# Fitting a nanobody to a Myxococcaceae response regulator

A serine sits near the end of a helix in this Myxococcaceae response regulator, a small polar side chain among largely hydrophobic neighbors. The regulator is the target, and the binder is a nanobody with three variable loops, CDR1, CDR2 and CDR3.

Target sequence: MPTRMLIVEDEASLRWALNRYFTLRGYEVICAENIAEALETVSVAKTPFHVVLTDLHFEGRSCEDGLELVKCLKPLMPQLRFILLTASLEEDLRERARTAGVDVALVKPQRLPTLESYIAAFTSPAQLSAPESMPAAS

Starting nanobody: QVQLVESGGGLVQPGGSLRLSCAASRSISSGAIMGWYRQAPGKERESVASHFRSGRTNYADSVKGRFTISRDNAKNTVYLQMNSLKPEDTAVYYCTTIDPRRAESSWGQGTQVTVSS

All structures and binding outcomes here come from computation, and none from experiment. Each variant is compared with the working design, the best so far. At first that is the starting nanobody, which has no reliable predicted position on the target.

## Variant 1: G31H/T57Y/R101W/A103Y

With G31H/T57Y/R101W/A103Y, the modelled interaction gets weaker. Aromatic rings enter all three loops, but the pose remains uncertain, so contacts cannot explain the decline.

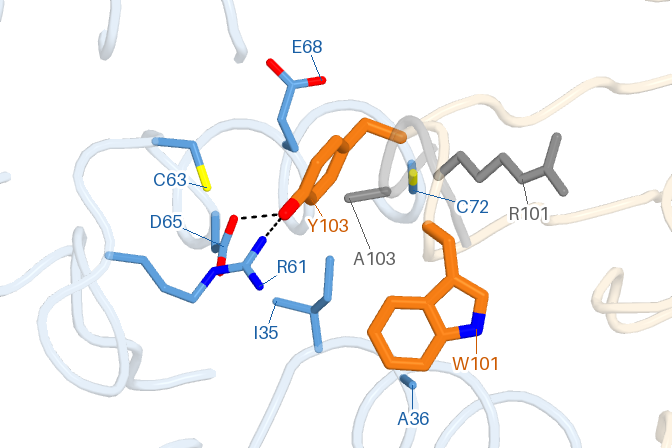
A103Y and R101W near target I35, A36 and E68, with the old binder laid onto the new pose (old side chains gray, new orange, target blue). These views use one predicted model apiece and draw its polar contacts as dashes; the text follows the consensus of the predictions, so the two can differ.

## Variant 2: S54G

S54G weakens the modelled interaction. Glycine removes a hydroxyl from CDR2 and may loosen the loop, though there is no dependable pose to check this against.

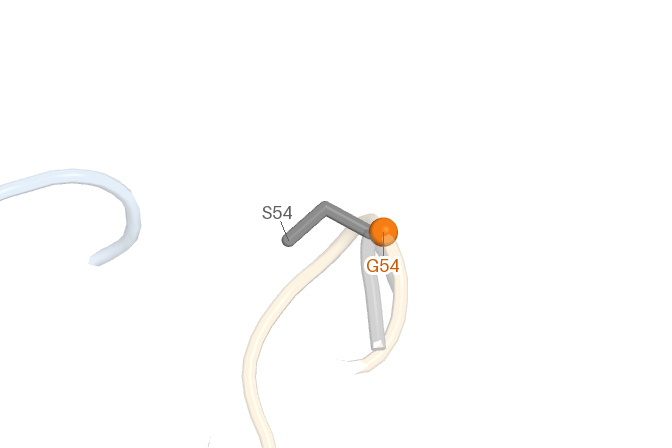
S54G, with the old binder laid onto the new pose and no target residue near enough to draw.

## Variant 3: S50A/F52H/R53S/T57Q

The CDR2 swaps S50A/F52H/R53S/T57Q also give a weaker modelled interaction. Placement is still unresolved, leaving the cause unknown, and the starting nanobody remains the working design.

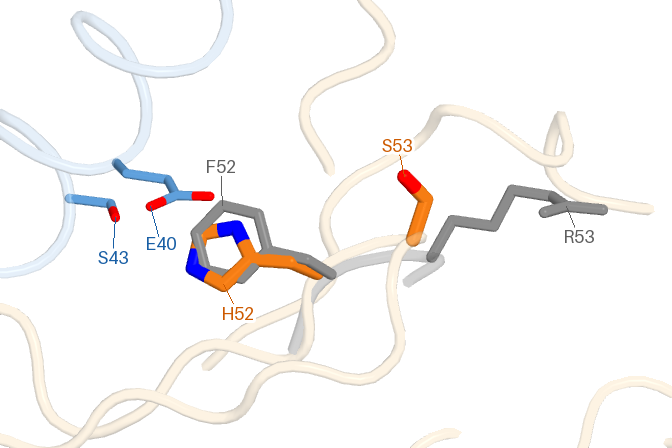
F52H and R53S near target E40 and S43, with the old binder laid onto the new pose.

## Variant 4: R53S

R53S alone makes the modelled interaction far stronger and is carried forward. A well-defined pose appears, in which binder S53 and target S43 pair backbone to backbone, with further hydrogen bonds from S53 to the backbone and side chain of S43.

A short serine probably lets CDR2 approach the helix end more closely than arginine does. The same swap is present in variant 3, so its companions there apparently mask the benefit.

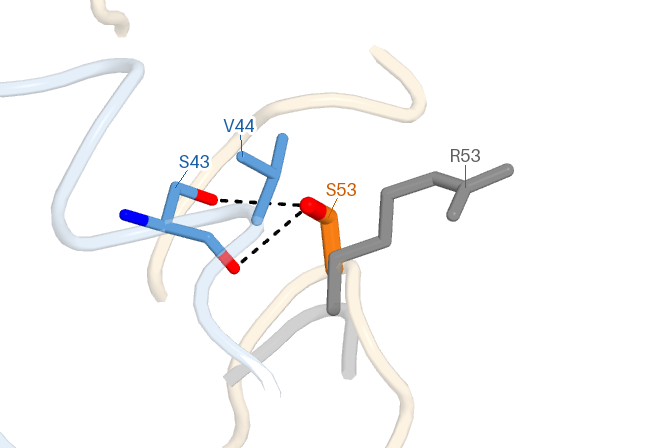
R53S beside target S43 and V44.

## Variant 5: S54D

After S54D, the modelled interaction is far weaker. In the working design, binder S54 shares a backbone hydrogen bond with target S43, rests against V44 and hydrogen-bonds to the backbone of A45. With aspartate, the pose becomes unreliable. Its charged side chain cannot donate a hydrogen bond as serine can, which may matter so close to the target's backbone.

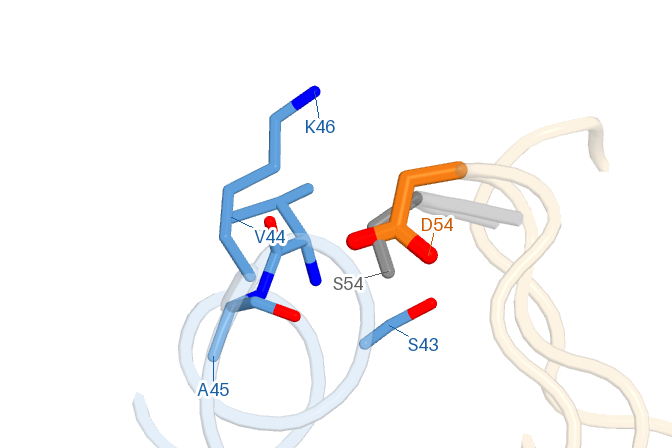
S54D laid onto the earlier pose, near target S43, V44, A45 and K46.

## Variant 6: G35F/S53T/R56N/I98E

G35F/S53T/R56N/I98E greatly weakens the modelled interaction, leaving no trustworthy pose. Beforehand, binder S53 bonds to target S43, binder R56 reaches target A45, T47 and P48, and binder G35 grazes target L76. Binder I98 lies against target L39, C72 and L76, a nonpolar patch where glutamate would probably be costly to bury. Any of the swaps could contribute, however.

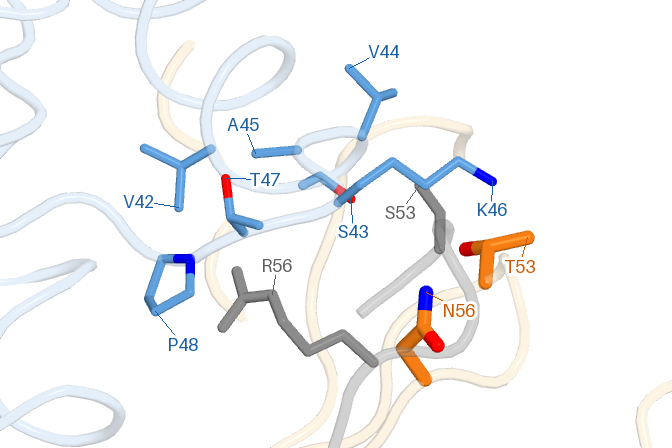
R56N and S53T laid onto the earlier pose, along target V42 to P48.

## Variant 7: S54T

With S54T, the modelled interaction weakens and the pose turns uncertain. Threonine keeps the hydroxyl but adds a methyl group, which may be awkward where serine fits against target S43, V44 and A45.

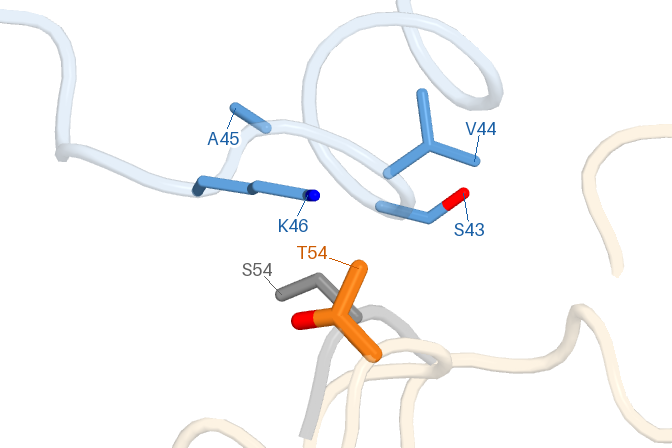
S54T beside target S43, V44, A45 and K46.

## Variant 8: G31Q/M34R/R101K/A103V

G31Q/M34R/R101K/A103V strengthens the modelled interaction, and all four swaps join the working design. In CDR3, A103 touches only target A36, whereas V103 also reaches target I35 and L39. In CDR1, Q31 keeps the backbone hydrogen bond to target S43 and adds packing against E40. Binder positions 34 and 101 make no lasting target contact before or after.

Valine's fuller coverage of the hydrophobic helix face is a plausible cause, though it is not tested alone.

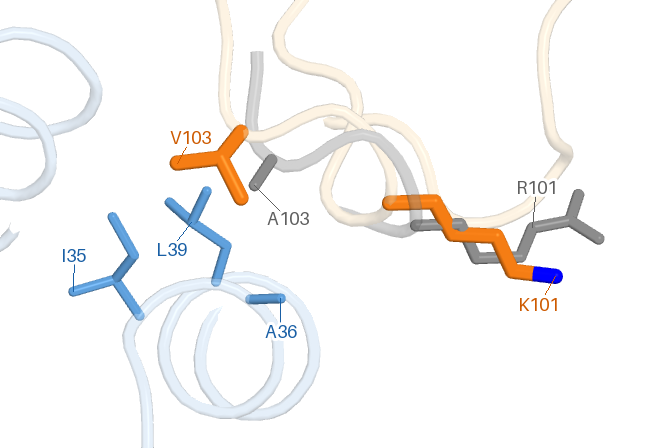
A103V and R101K, shown with target I35, A36 and L39.

## Variant 9: S54T

On the updated working design, S54T makes the modelled interaction much weaker. Threonine still touches target V44 but loses serine's contact with K46 and its hydrogen bonds to S43 and A45. Nearby, binder S53 loses a hydrogen bond to target S43, and binder R56 leaves target T47. The added branch seems to disturb the seating of this whole stretch of CDR2.

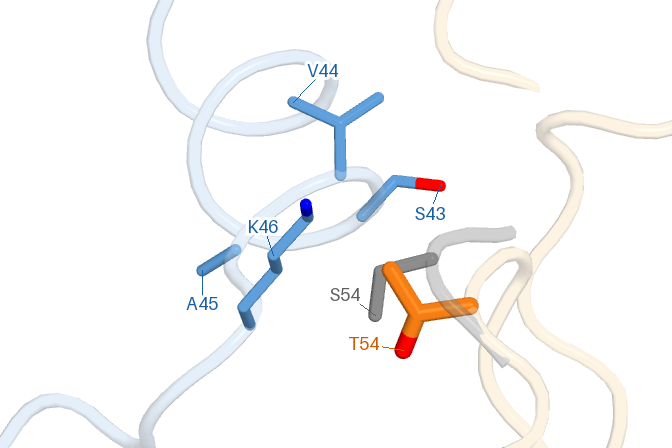
S54T against target S43 to K46.

## Variant 10: Q31G

Q31G leaves the modelled interaction about the same, and the working design keeps Q31. Packing against target E40 disappears, while the bond to target S43 survives because it uses the binder's backbone. Glutamine therefore seems to contribute little to the gain in variant 8.

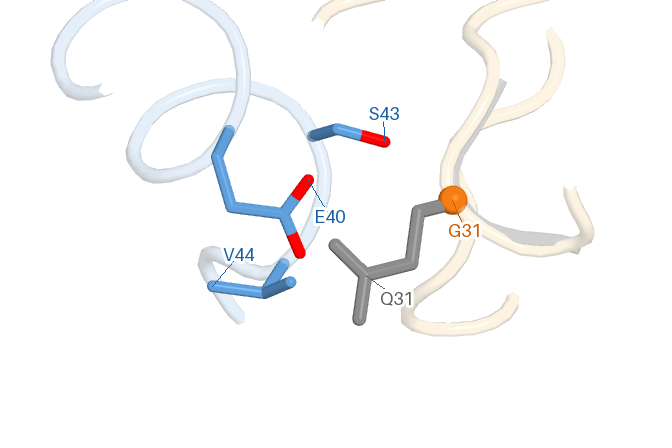
Q31G near target E40, S43 and V44.

## Variant 11: S50L/F52N/R56S

The modelled interaction gets far weaker with S50L/F52N/R56S, and the nanobody shifts. Binder L50 presses on target L76, which serine only brushes. Binder N52 keeps target S43 but trades M77 for V44, and binder S56 loses arginine's hold on the target's A45 to P48 loop.

Binder Q31 and S53 also lose hydrogen bonds to target S43. New contacts form with target E68, C72 and P75, but apparently do not make up for the loosened CDR2.

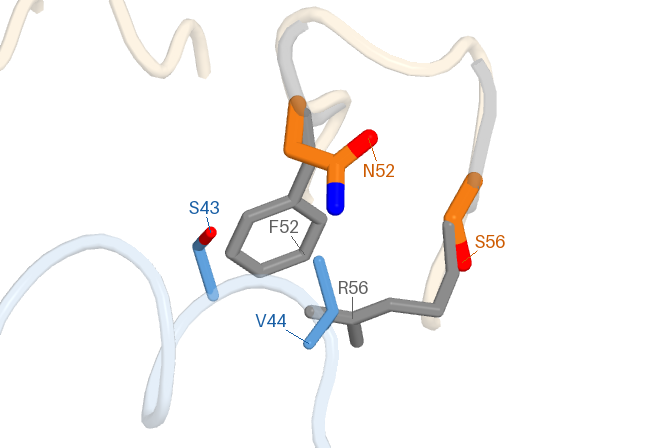
F52N and R56S near target S43 and V44, with the old binder laid onto the new pose.

## Variant 12: Q31A/S53R/S54G

Q31A/S53R/S54G yields a weaker modelled interaction. Binder R53 forms a salt bridge with target E40 and still hydrogen-bonds to S43, but the backbone pairing at this position is gone. Binder G54 retains only its backbone bond to target S43, and binder A31 has no stable contact. The salt bridge seems a poor trade for the close fit of the serines, although the swaps cannot be separated.

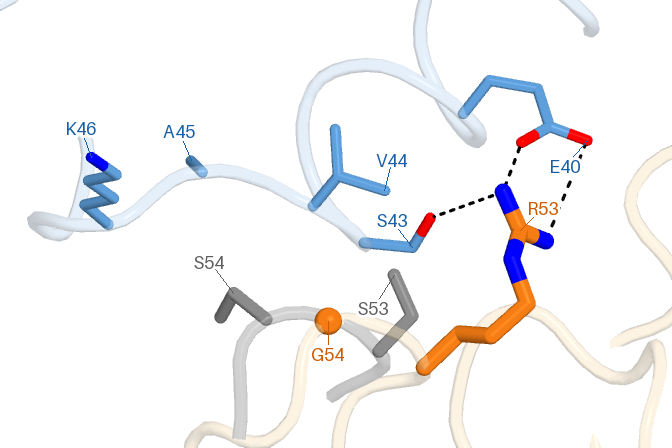
S54G and S53R near target E40 and S43 to K46.

## Variant 13: Q31F/I33L/K101R/V103P

With Q31F/I33L/K101R/V103P, the modelled interaction weakens sharply and no reliable pose remains. In the working design, Q31 and I33 both meet target S43, while V103 covers target I35, A36 and L39. Proline could distort CDR3, or leucine could fit poorly against S43, but both explanations are conjecture.

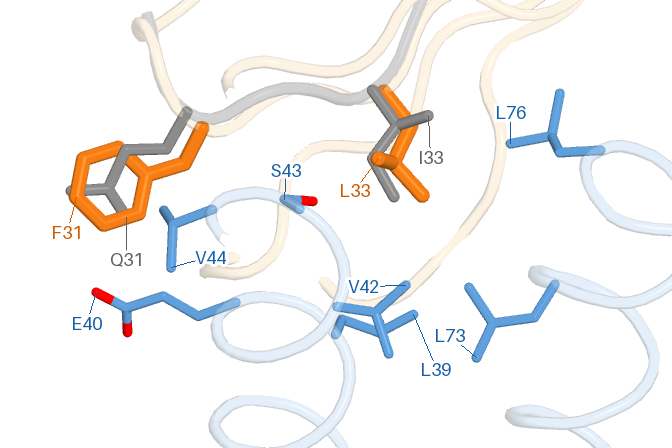
I33L and Q31F near target L39, E40, S43, V44 and L76.

## Variant 14: S50N/P100N/V103Y

S50N/P100N/V103Y leaves the modelled interaction far weaker and the placement uncertain. The swaps remove binder P100 from target L39 and E40, replace the valine on the same helix, and enlarge the side chain beside target L76. Losing proline's rigid, nonpolar ring may hurt, and tyrosine may be too bulky for valine's place.

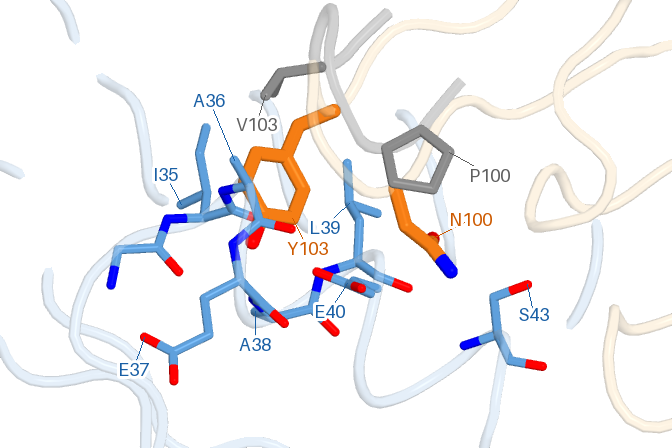
V103Y and P100N laid onto the earlier pose, near target I35, A36, L39 and E40.

## Variant 15: Q31F/R56M/N58I

The modelled interaction grows stronger with Q31F/R56M/N58I, which becomes the working design. Binder F31 keeps the backbone bond to target S43 and lies against V44 instead of E40. Binder M56 gives up the hydrogen bond to target A45 but runs along K46, T47 and P48. Binder I58 also meets target P48, whereas asparagine only skims L76.

Added nonpolar packing probably accounts for the gain, with no single swap shown to be responsible. Phenylalanine is tolerated at position 31 here, which points toward the other swaps in variant 13.

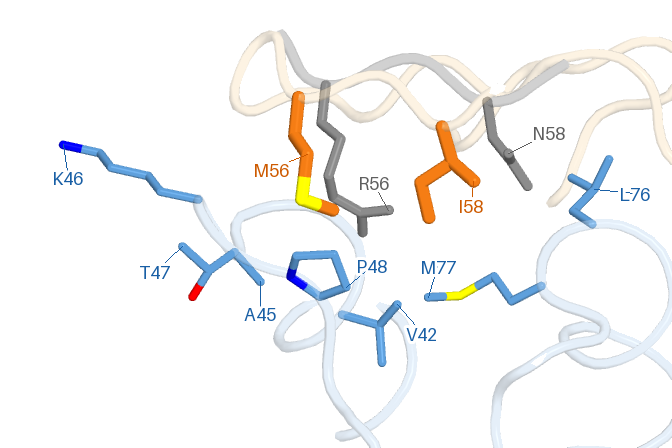
R56M and N58I near target K46, T47, P48 and L76.

## Variant 16: F31I/S50G/S53E/I58V

F31I/S50G/S53E/I58V weakens the modelled interaction. Binder E53 keeps its backbone bonds to target S43 but lacks those of the serine hydroxyl. Binder I31 touches target E40 instead of V44, the shorter V58 loses target P48, and G50 gives up a hydrogen bond to the backbone of target L76. With these losses arriving together, the cause cannot be assigned.

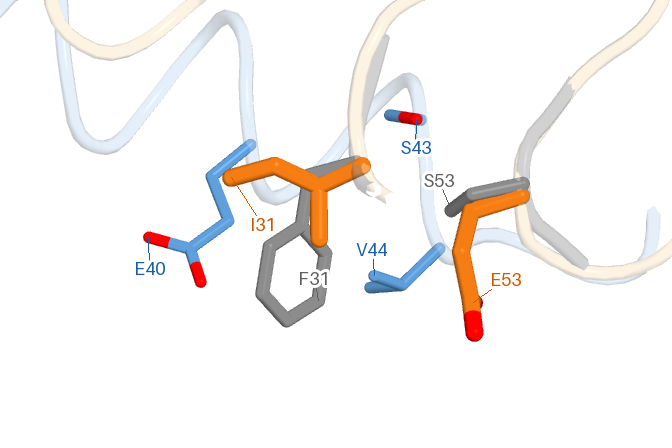
F31I and S53E beside target E40, S43 and V44.

## Variant 17: S50G

S50G by itself makes the modelled interaction stronger and is kept. Serine's hydrogen bond to the backbone of target L76 disappears, and binder T96 also loses contact with that leucine. In exchange, binder framework residues Y37 and S47 settle against it.

Removing the side chain may let the framework close around L76. The result also suggests that the decline in variant 16 comes from its other swaps.

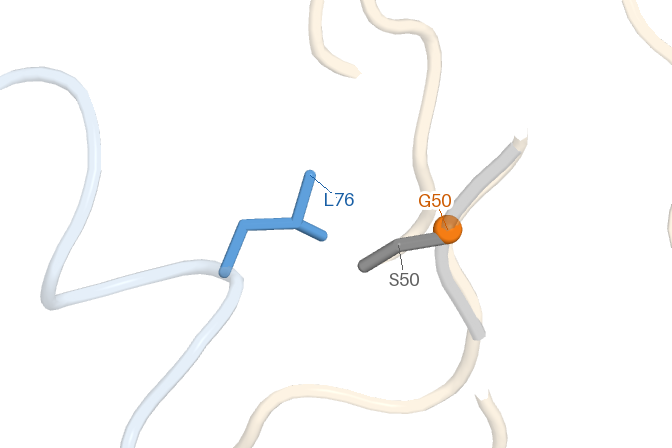
S50G beside target L76.

## What the predictions favor

Variant 17 is the best design overall, with a confidently predicted interface and a far stronger modelled interaction than the start. It carries G31F/M34R/S50G/R53S/R56M/N58I/R101K/A103V.

Final sequence: QVQLVESGGGLVQPGGSLRLSCAASRSISSFAIRGWYRQAPGKERESVAGHFSSGMTIYADSVKGRFTISRDNAKNTVYLQMNSLKPEDTAVYYCTTIDPKRVESSWGQGTQVTVSS

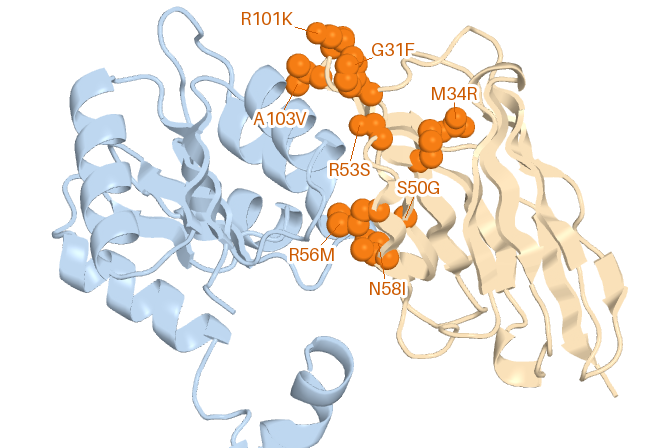
The final complex, with the target pale blue, the binder pale orange and side chains that differ from the start as orange spheres.

The predictions favor a close polar fit around target S43, made by serines at binder positions 53 and 54 and supported by the backbone of position 31. These serines have the clearest evidence from single swaps.

Around that center, they favor nonpolar packing, though the evidence comes mostly from contacts and grouped swaps. Binder F31 covers target V44, binder F52 meets V42, S43 and M77, and binder M56 follows the K46 to P48 loop. In CDR3, I98, P100 and V103 gather around target L39. Glycine at binder position 50 appears to leave room for framework Y37 and S47 against target L76.

The predictions disfavor arginine at binder position 53, and aspartate, threonine or glycine at 54. More tentatively, they argue against polar replacements at 52, 98 and 100, short polar side chains at 56, and proline or tyrosine at 103.